Mutations in a nanobody directed at an actinomycete glyoxalase-like protein

A tryptophan in a β-strand is the most distinctive residue of this site on a glyoxalase-like domain-containing protein from Actinomycetes. Nothing here is measured in the laboratory: the structures are predictions, and every outcome is computed from them.

Target sequence: MRMLIQEIMIDSESPADLARFWASLMGCRWGSVNADLAVVAAAPIRIAFQRVPEPKQVKNRLHLDVQVADAGEACASAIDLGARRAGREELNETGDGYVVMIDPEGNEFCFVVDNDGGWERLAAESLSQN

Starting nanobody: QVQLVESGGGVVQPGRSLRLSCAASGSISSFYAIGWYRQAPGKQRELVASILTGSGRTNYADSVKGRFTISRDNSKNTMYLQMNSLKPEDTAVYYCYAFDIERLSGEESDAGHYWGQGTQVTVSS

This is the structural model for those sequences.
């Protein structure tokens, strides 16, 4: 039986507002399907936001790692759009590493910088096996 | 350019049934979501029923749950709304709806949203 991830679904109190944040951050197209559902045309996989009545109460157990060229620029852009720093980060002397961020609804995610290319080499090797 | 054409509306007595059809000019399986909205006089347009085409998950407005059923026939590019136990408050113009994720823009807009012209359903004694 073949299994595919069709999209990443994120619960949200305000799907359109959260979708706008993520689409603006990533430079992607987005739209509301209806008041309870919005979608971001992110690559390599769509991210959708569905309305739920409950607010976020605990740290999310699954979060996105968003690869960027520069952590400082990415963080500044995200903050302008309504995110904030969580306060945890590890960046080496060349600027590679991660910064933990919080989106407008309190969801943790990371910016990751891999300019030394290690992750891309590992990912390319893994994808060639299928 | 996608076109959606509704049919099946009319005037019926309370308690009766109607079946609405919506024919699409293209493949309905390529839309992210398909469904039905309605707009009663003096009210805002509201979702009646929808299908997410990837999962097949359906959603219904509370006011129609148990009475209305959305369905589709992908081979005919047609979706349906079976409306049973009709009430006067179901009186509205019913619109076929589709959402195409590939037509989205980088701006807030109606891009990717496709609407039929509407079909009147009137429930009165």

Numbering is sequential along each chain and follows no antibody scheme. Target residues are labelled as such, and all others belong to the nanobody. Each variant is made from, and compared with, the best design so far, called the incumbent.

1. I101W with E108V, both in CDR3, is predicted to impair binding. I101 packs against target V39 and R46, while E108 only grazes target W30. The variant cannot be placed reliably, so its contacts are unknown, although tryptophan may be too bulky for the isoleucine's position.

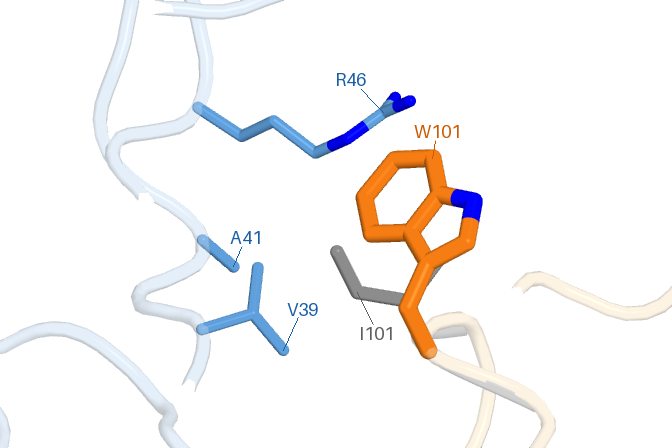
I101W near target V39, A41 and R46, with the old side chain gray, the new one orange and target residues blue. Dashes in these pictures mark polar contacts in a single prediction; the text counts only contacts that most of the models share.

2. Y32M in CDR1 with S55R in CDR2 ranks far lower. Y32 hydrogen-bonds to target E7 and rests on target V33 and R46, whereas S55 merely brushes target Q6. No dependable pose emerges, but methionine lacks both the ring and the hydroxyl behind those tyrosine contacts.

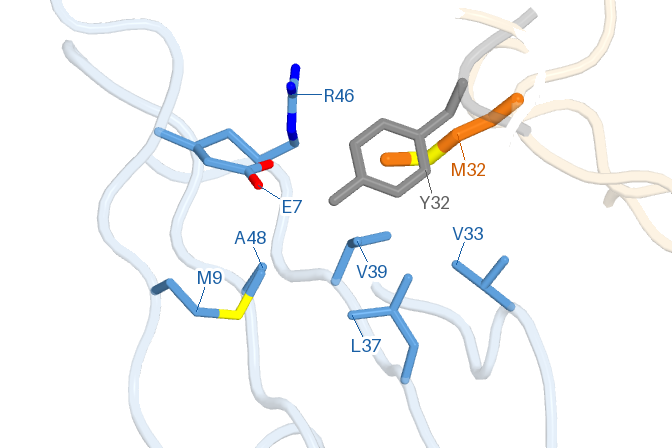
Y32M among target E7, V33, V39 and R46.

3. With R57T, F99I, L104M and G106I, computed binding goes down sharply. In the incumbent's CDR3, F99 lies along target G31, S32 and V33, and L104 covers target R29 and W30; R57 and G106 are peripheral. The new pose is uncertain, and no single mutation can be blamed.

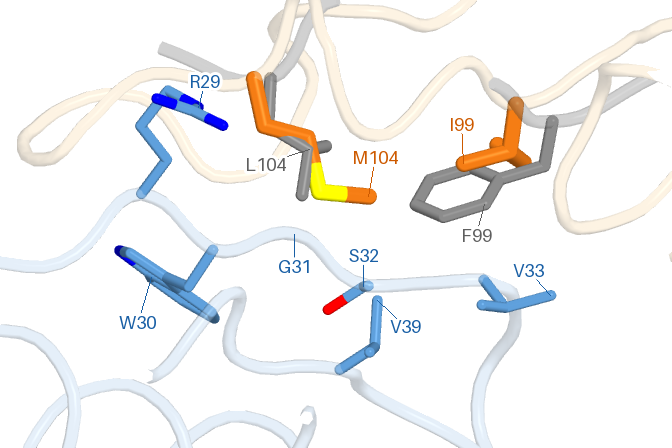
L104M and F99I along target R29 to V33.

4. A33V in CDR1 with Y97F in CDR3 is expected to give a stronger binder. The larger valine packs against target V33, which alanine scarcely reaches. F97 gives up the tyrosine's hydrogen bond to that residue's backbone, but H113 gains one, and S105 pairs backbone to backbone with target W30. These gains plausibly outweigh the losses, which include L52 packing on target L37. Both mutations are carried forward.

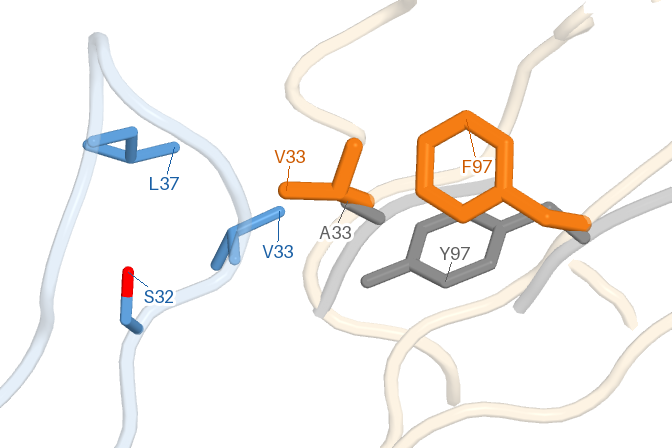
Y97F and A33V near target S32, V33 and L37.

5. The modelled interface deteriorates greatly with F99L, I101P, E102Y and G106L, all in CDR3. Leucine removes the ring lying over target G31 to V33, and proline constrains a backbone that hydrogen-bonds to target R29. E102 and G106 make only glancing contact beforehand. Without a trustworthy pose, the cause stays open.

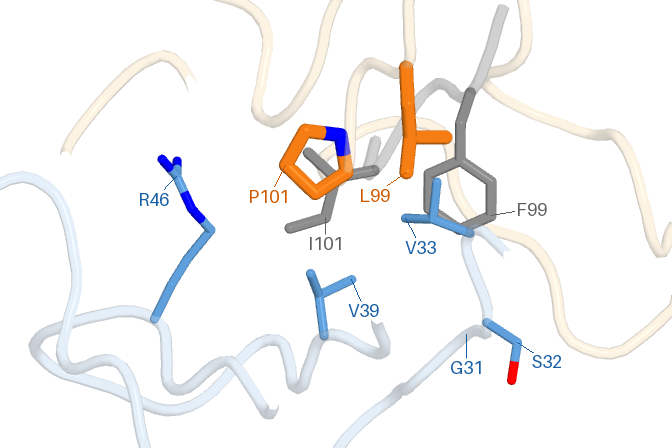
F99L and I101P near target G31, S32, V33, V39 and R46.

6. Computed binding goes up with I101L and S109G in CDR3. L101 loses the isoleucine's backbone hydrogen bond to target R29 but packs on target R46 as well as V39. G109 forms a main-chain hydrogen bond with target S32, where serine has no lasting contact, and L104 now reaches target V39. Glycine's flexibility may let the loop settle against the strand. This variant becomes the incumbent.

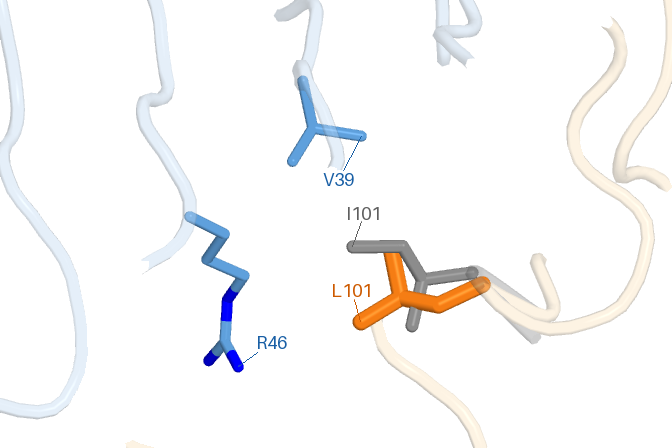
I101L beside target V39 and R46.

7. T58R in CDR2 with H113N in CDR3 is expected to give a much weaker binder. Position 58 stays clear of the target with either residue. H113 packs on target V33 and hydrogen-bonds to its backbone, but asparagine does neither. L104 also loses its hydrogen bond to target R29 and its packing on target V39.

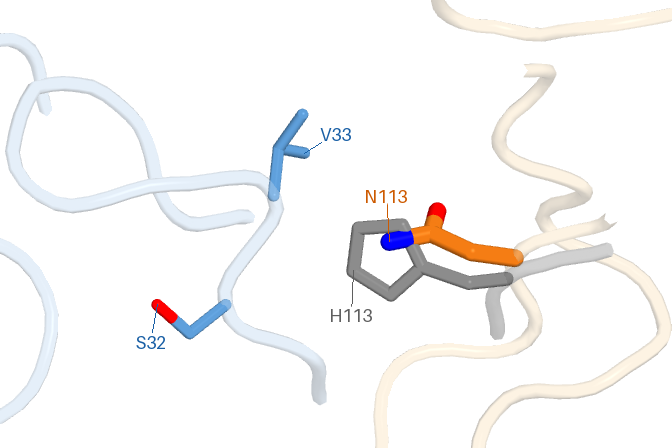
H113N near target S32 and V33.

8. E102D with H113N ranks far below the incumbent. D102 loses the glutamate's backbone hydrogen bond to target R29, N113 only skims target V33, and L104 suffers the same losses as in variant 7. The repetition points toward the missing histidine, without isolating it.

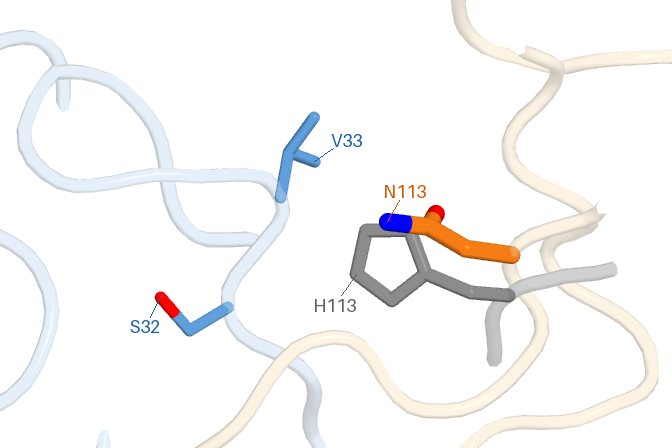
H113N beside target S32 and V33.

9. G106P with H113N is predicted to impair binding. Proline, like glycine, sits lightly against target C28, R29 and W30, while N113 again lacks the histidine's hold on target V33. The histidine ring probably offers a combination of packing and hydrogen bonding that the smaller amide cannot match.

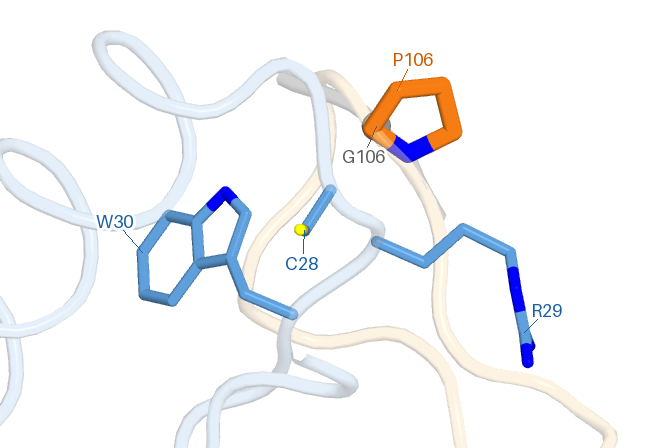
G106P near target C28, R29 and W30.

10. Computed binding falls steeply with L52V in CDR2 and L104F in CDR3. Position 52 remains marginal. F104 still packs on target R29, W30 and V39 but loses the backbone hydrogen bond to target R29. S105 unpairs from target W30 and F99 leaves target S32, suggesting that the larger ring displaces the loop.

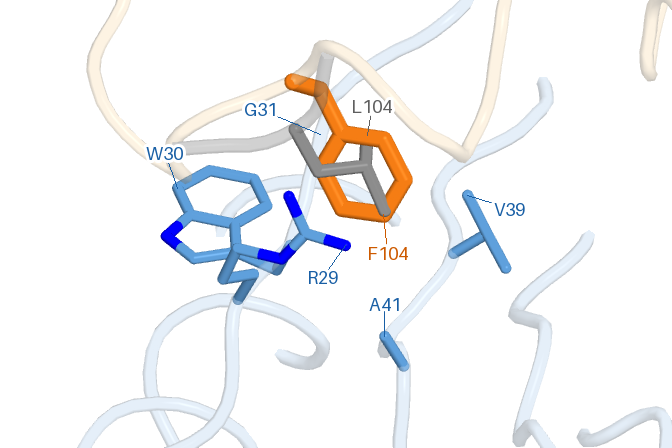
L104F near target R29, W30, G31, V39 and A41.

11. L101Y with G106D ranks lower. Tyrosine retains the packing on target V39 and R46 and adds target A41, while aspartate loses glycine's faint contact with target W30. These contacts do not readily explain the decline.

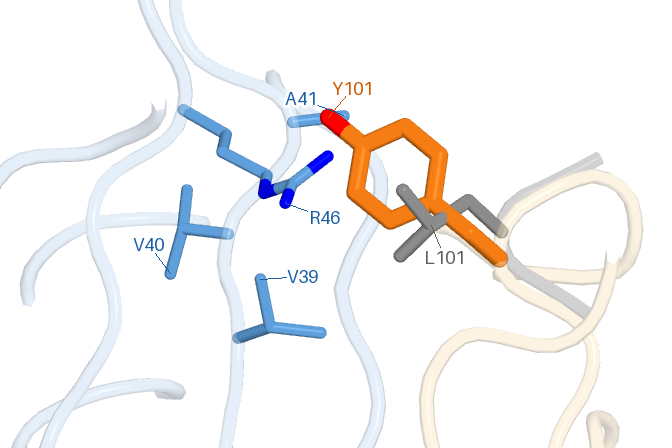
L101Y near target V39, A41 and R46.

12. With L52R and L104Q, the modelled interface deteriorates badly. Salt bridges appear from R52 to target E7 and from E102 to target R29. However, polar Q104 no longer packs on target W30 or V39, and the backbone hydrogen bonds from positions 104 and 105 disappear. The new charge pairs apparently cannot make up for this.

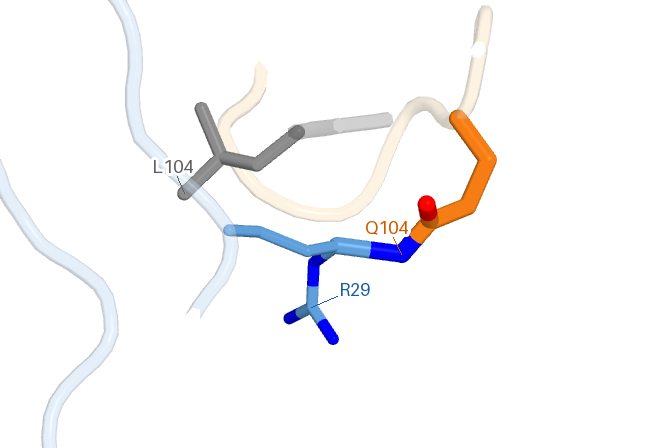
L104Q beside target R29, with the old binder laid onto the new pose.

13. G54S, S55T, E102R and G109L together are expected to give a far weaker binder. In CDR2, S54 gains a hydrogen bond to target Q6, and T55 makes no lasting contact. In CDR3, R102 loses the backbone hydrogen bond to target R29, perhaps through like-charge repulsion. L109 packs on target S32 but forfeits the glycine's main-chain bond to it.

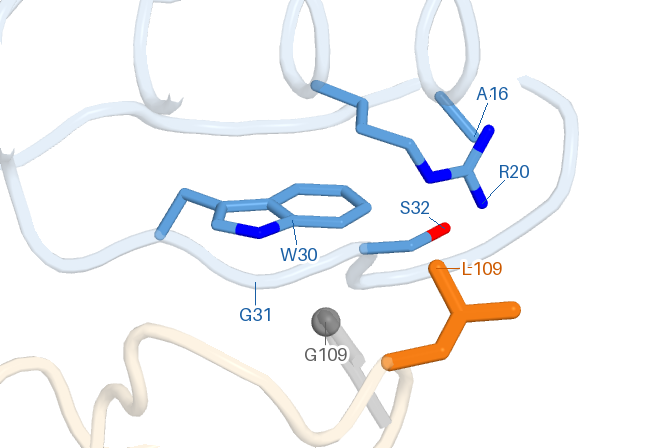
G109L near target R20, W30, G31 and S32.

14. F97S, S105T, G106P and E108G, all in CDR3, are predicted to improve binding. S97 gives up only a faint contact, and T105 keeps the backbone pairing with target W30. P106 now packs on target R29 and hydrogen-bonds through its backbone to target W30. G108 trades a hydrogen bond to target R20 for light contact with target W30 and G31. Proline makes no such gains in variant 9, so its fit probably depends on the surrounding residues. All four mutations are kept.

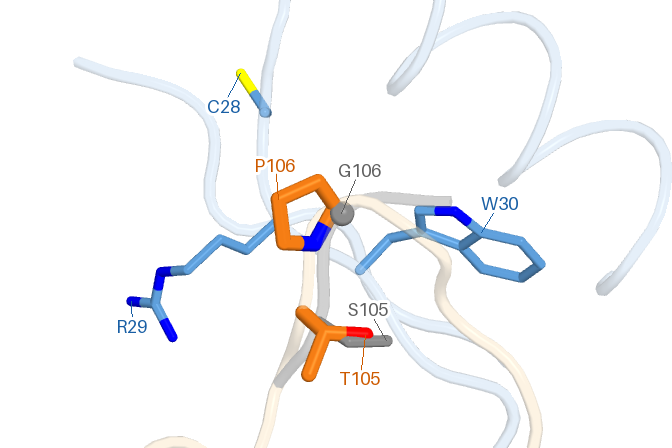
G106P and S105T beside target C28, R29 and W30.

15. L101G with T105N ranks much lower. N105 preserves the backbone pairing with target W30, whereas G101 loses all packing on target V39 and R46. The missing hydrophobic side chain is the likelier cause.

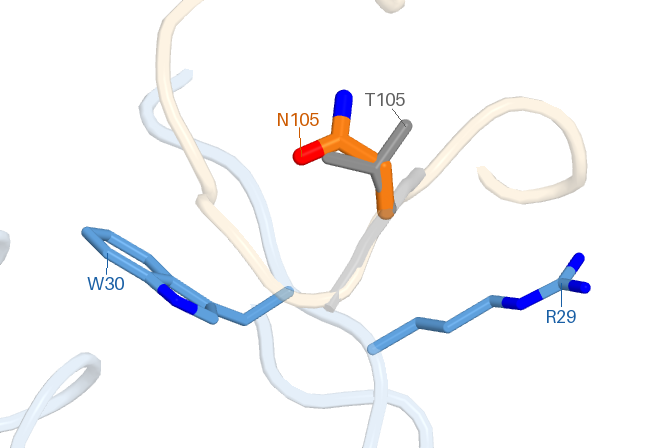
T105N beside target R29 and W30.

16. Computed binding goes down with Y32L and L104I. L32 loses the hydrogen bond to target E7 and hardly reaches target V39 or R46. I104 keeps its backbone bond to target R29 but packs on target G31 instead of V39. Elsewhere, N59 releases target D36 and F99 leaves target S32. Either mutation could be responsible.

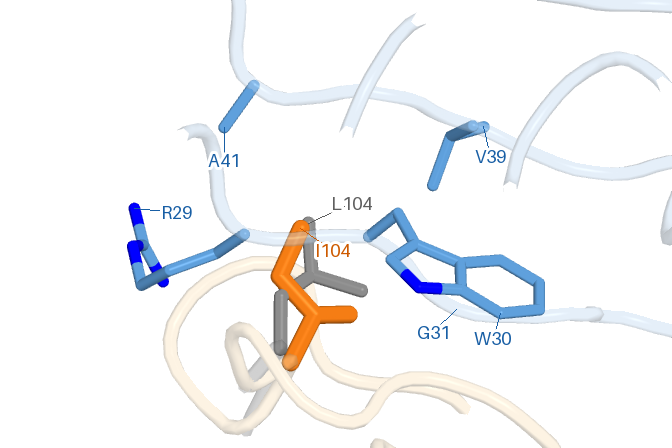
L104I near target R29, W30, G31, V39 and A41.

17. T105G with G108E is expected to give a weaker binder. G105 still pairs with the backbone of target W30, and E108 only brushes that residue, but P106 stops packing on target R29. The changes on either side of the proline may alter the loop shape that positions it.

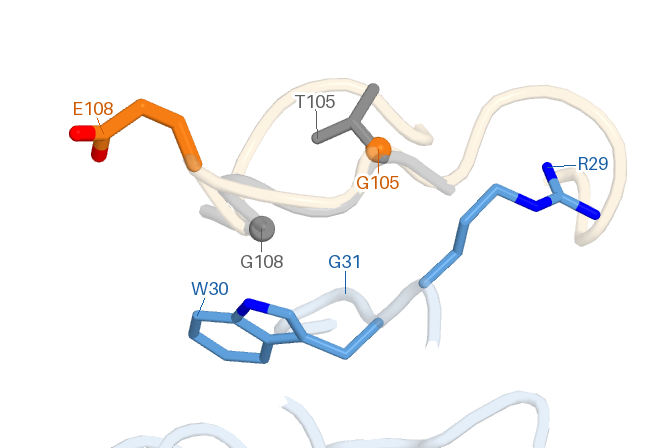
T105G and G108E near target R29, W30 and G31.

The best design overall is variant 14, which ranks far above the start and has a confidently predicted interface. Relative to the start, it carries A33V, Y97S, I101L, S105T, G106P, E108G and S109G.

Final nanobody: QVQLVESGGGVVQPGRSLRLSCAASGSISSFYVIGWYRQAPGKQRELVASILTGSGRTNYADSVKGRFTISRDNSKNTMYLQMNSLKPEDTAVYYCSAFDLERLTPEGGDAGHYWGQGTQVTVSS

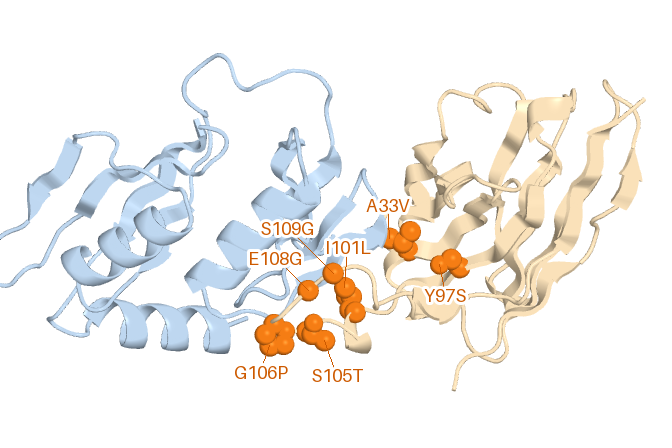
The final complex, with the target pale blue, the binder pale orange and side chains that differ from the start shown as orange spheres.

The predictions favor a CDR3 that follows target R29 to V33, making backbone hydrogen bonds through L104, T105, P106 and G109. Threonine or serine at 105, proline at 106 and glycine at 108 and 109 appear to suit this arrangement. Leucine is favored at 101, against target V39 and R46, and at 104, against target R29, W30 and V39. The ring of F99 covers target G31 to V33.

Around target V33, the predictions favor a small hydrophobic side chain at nanobody position 33 and histidine at 113, with framework Y37 adding a hydrogen bond to the target backbone. Y32 supplies aromatic packing and a hydrogen bond to target E7, and N59 bonds to target D36. Position 97 needs no large side chain.

The predictions disfavor replacing Y32, F99, L104 or H113, placing an aromatic residue, proline or glycine at 101, and adding bulk at 109. New salt bridges do not appear to repay lost packing and backbone pairing. Because every variant combines mutations, these preferences for individual positions remain inferences.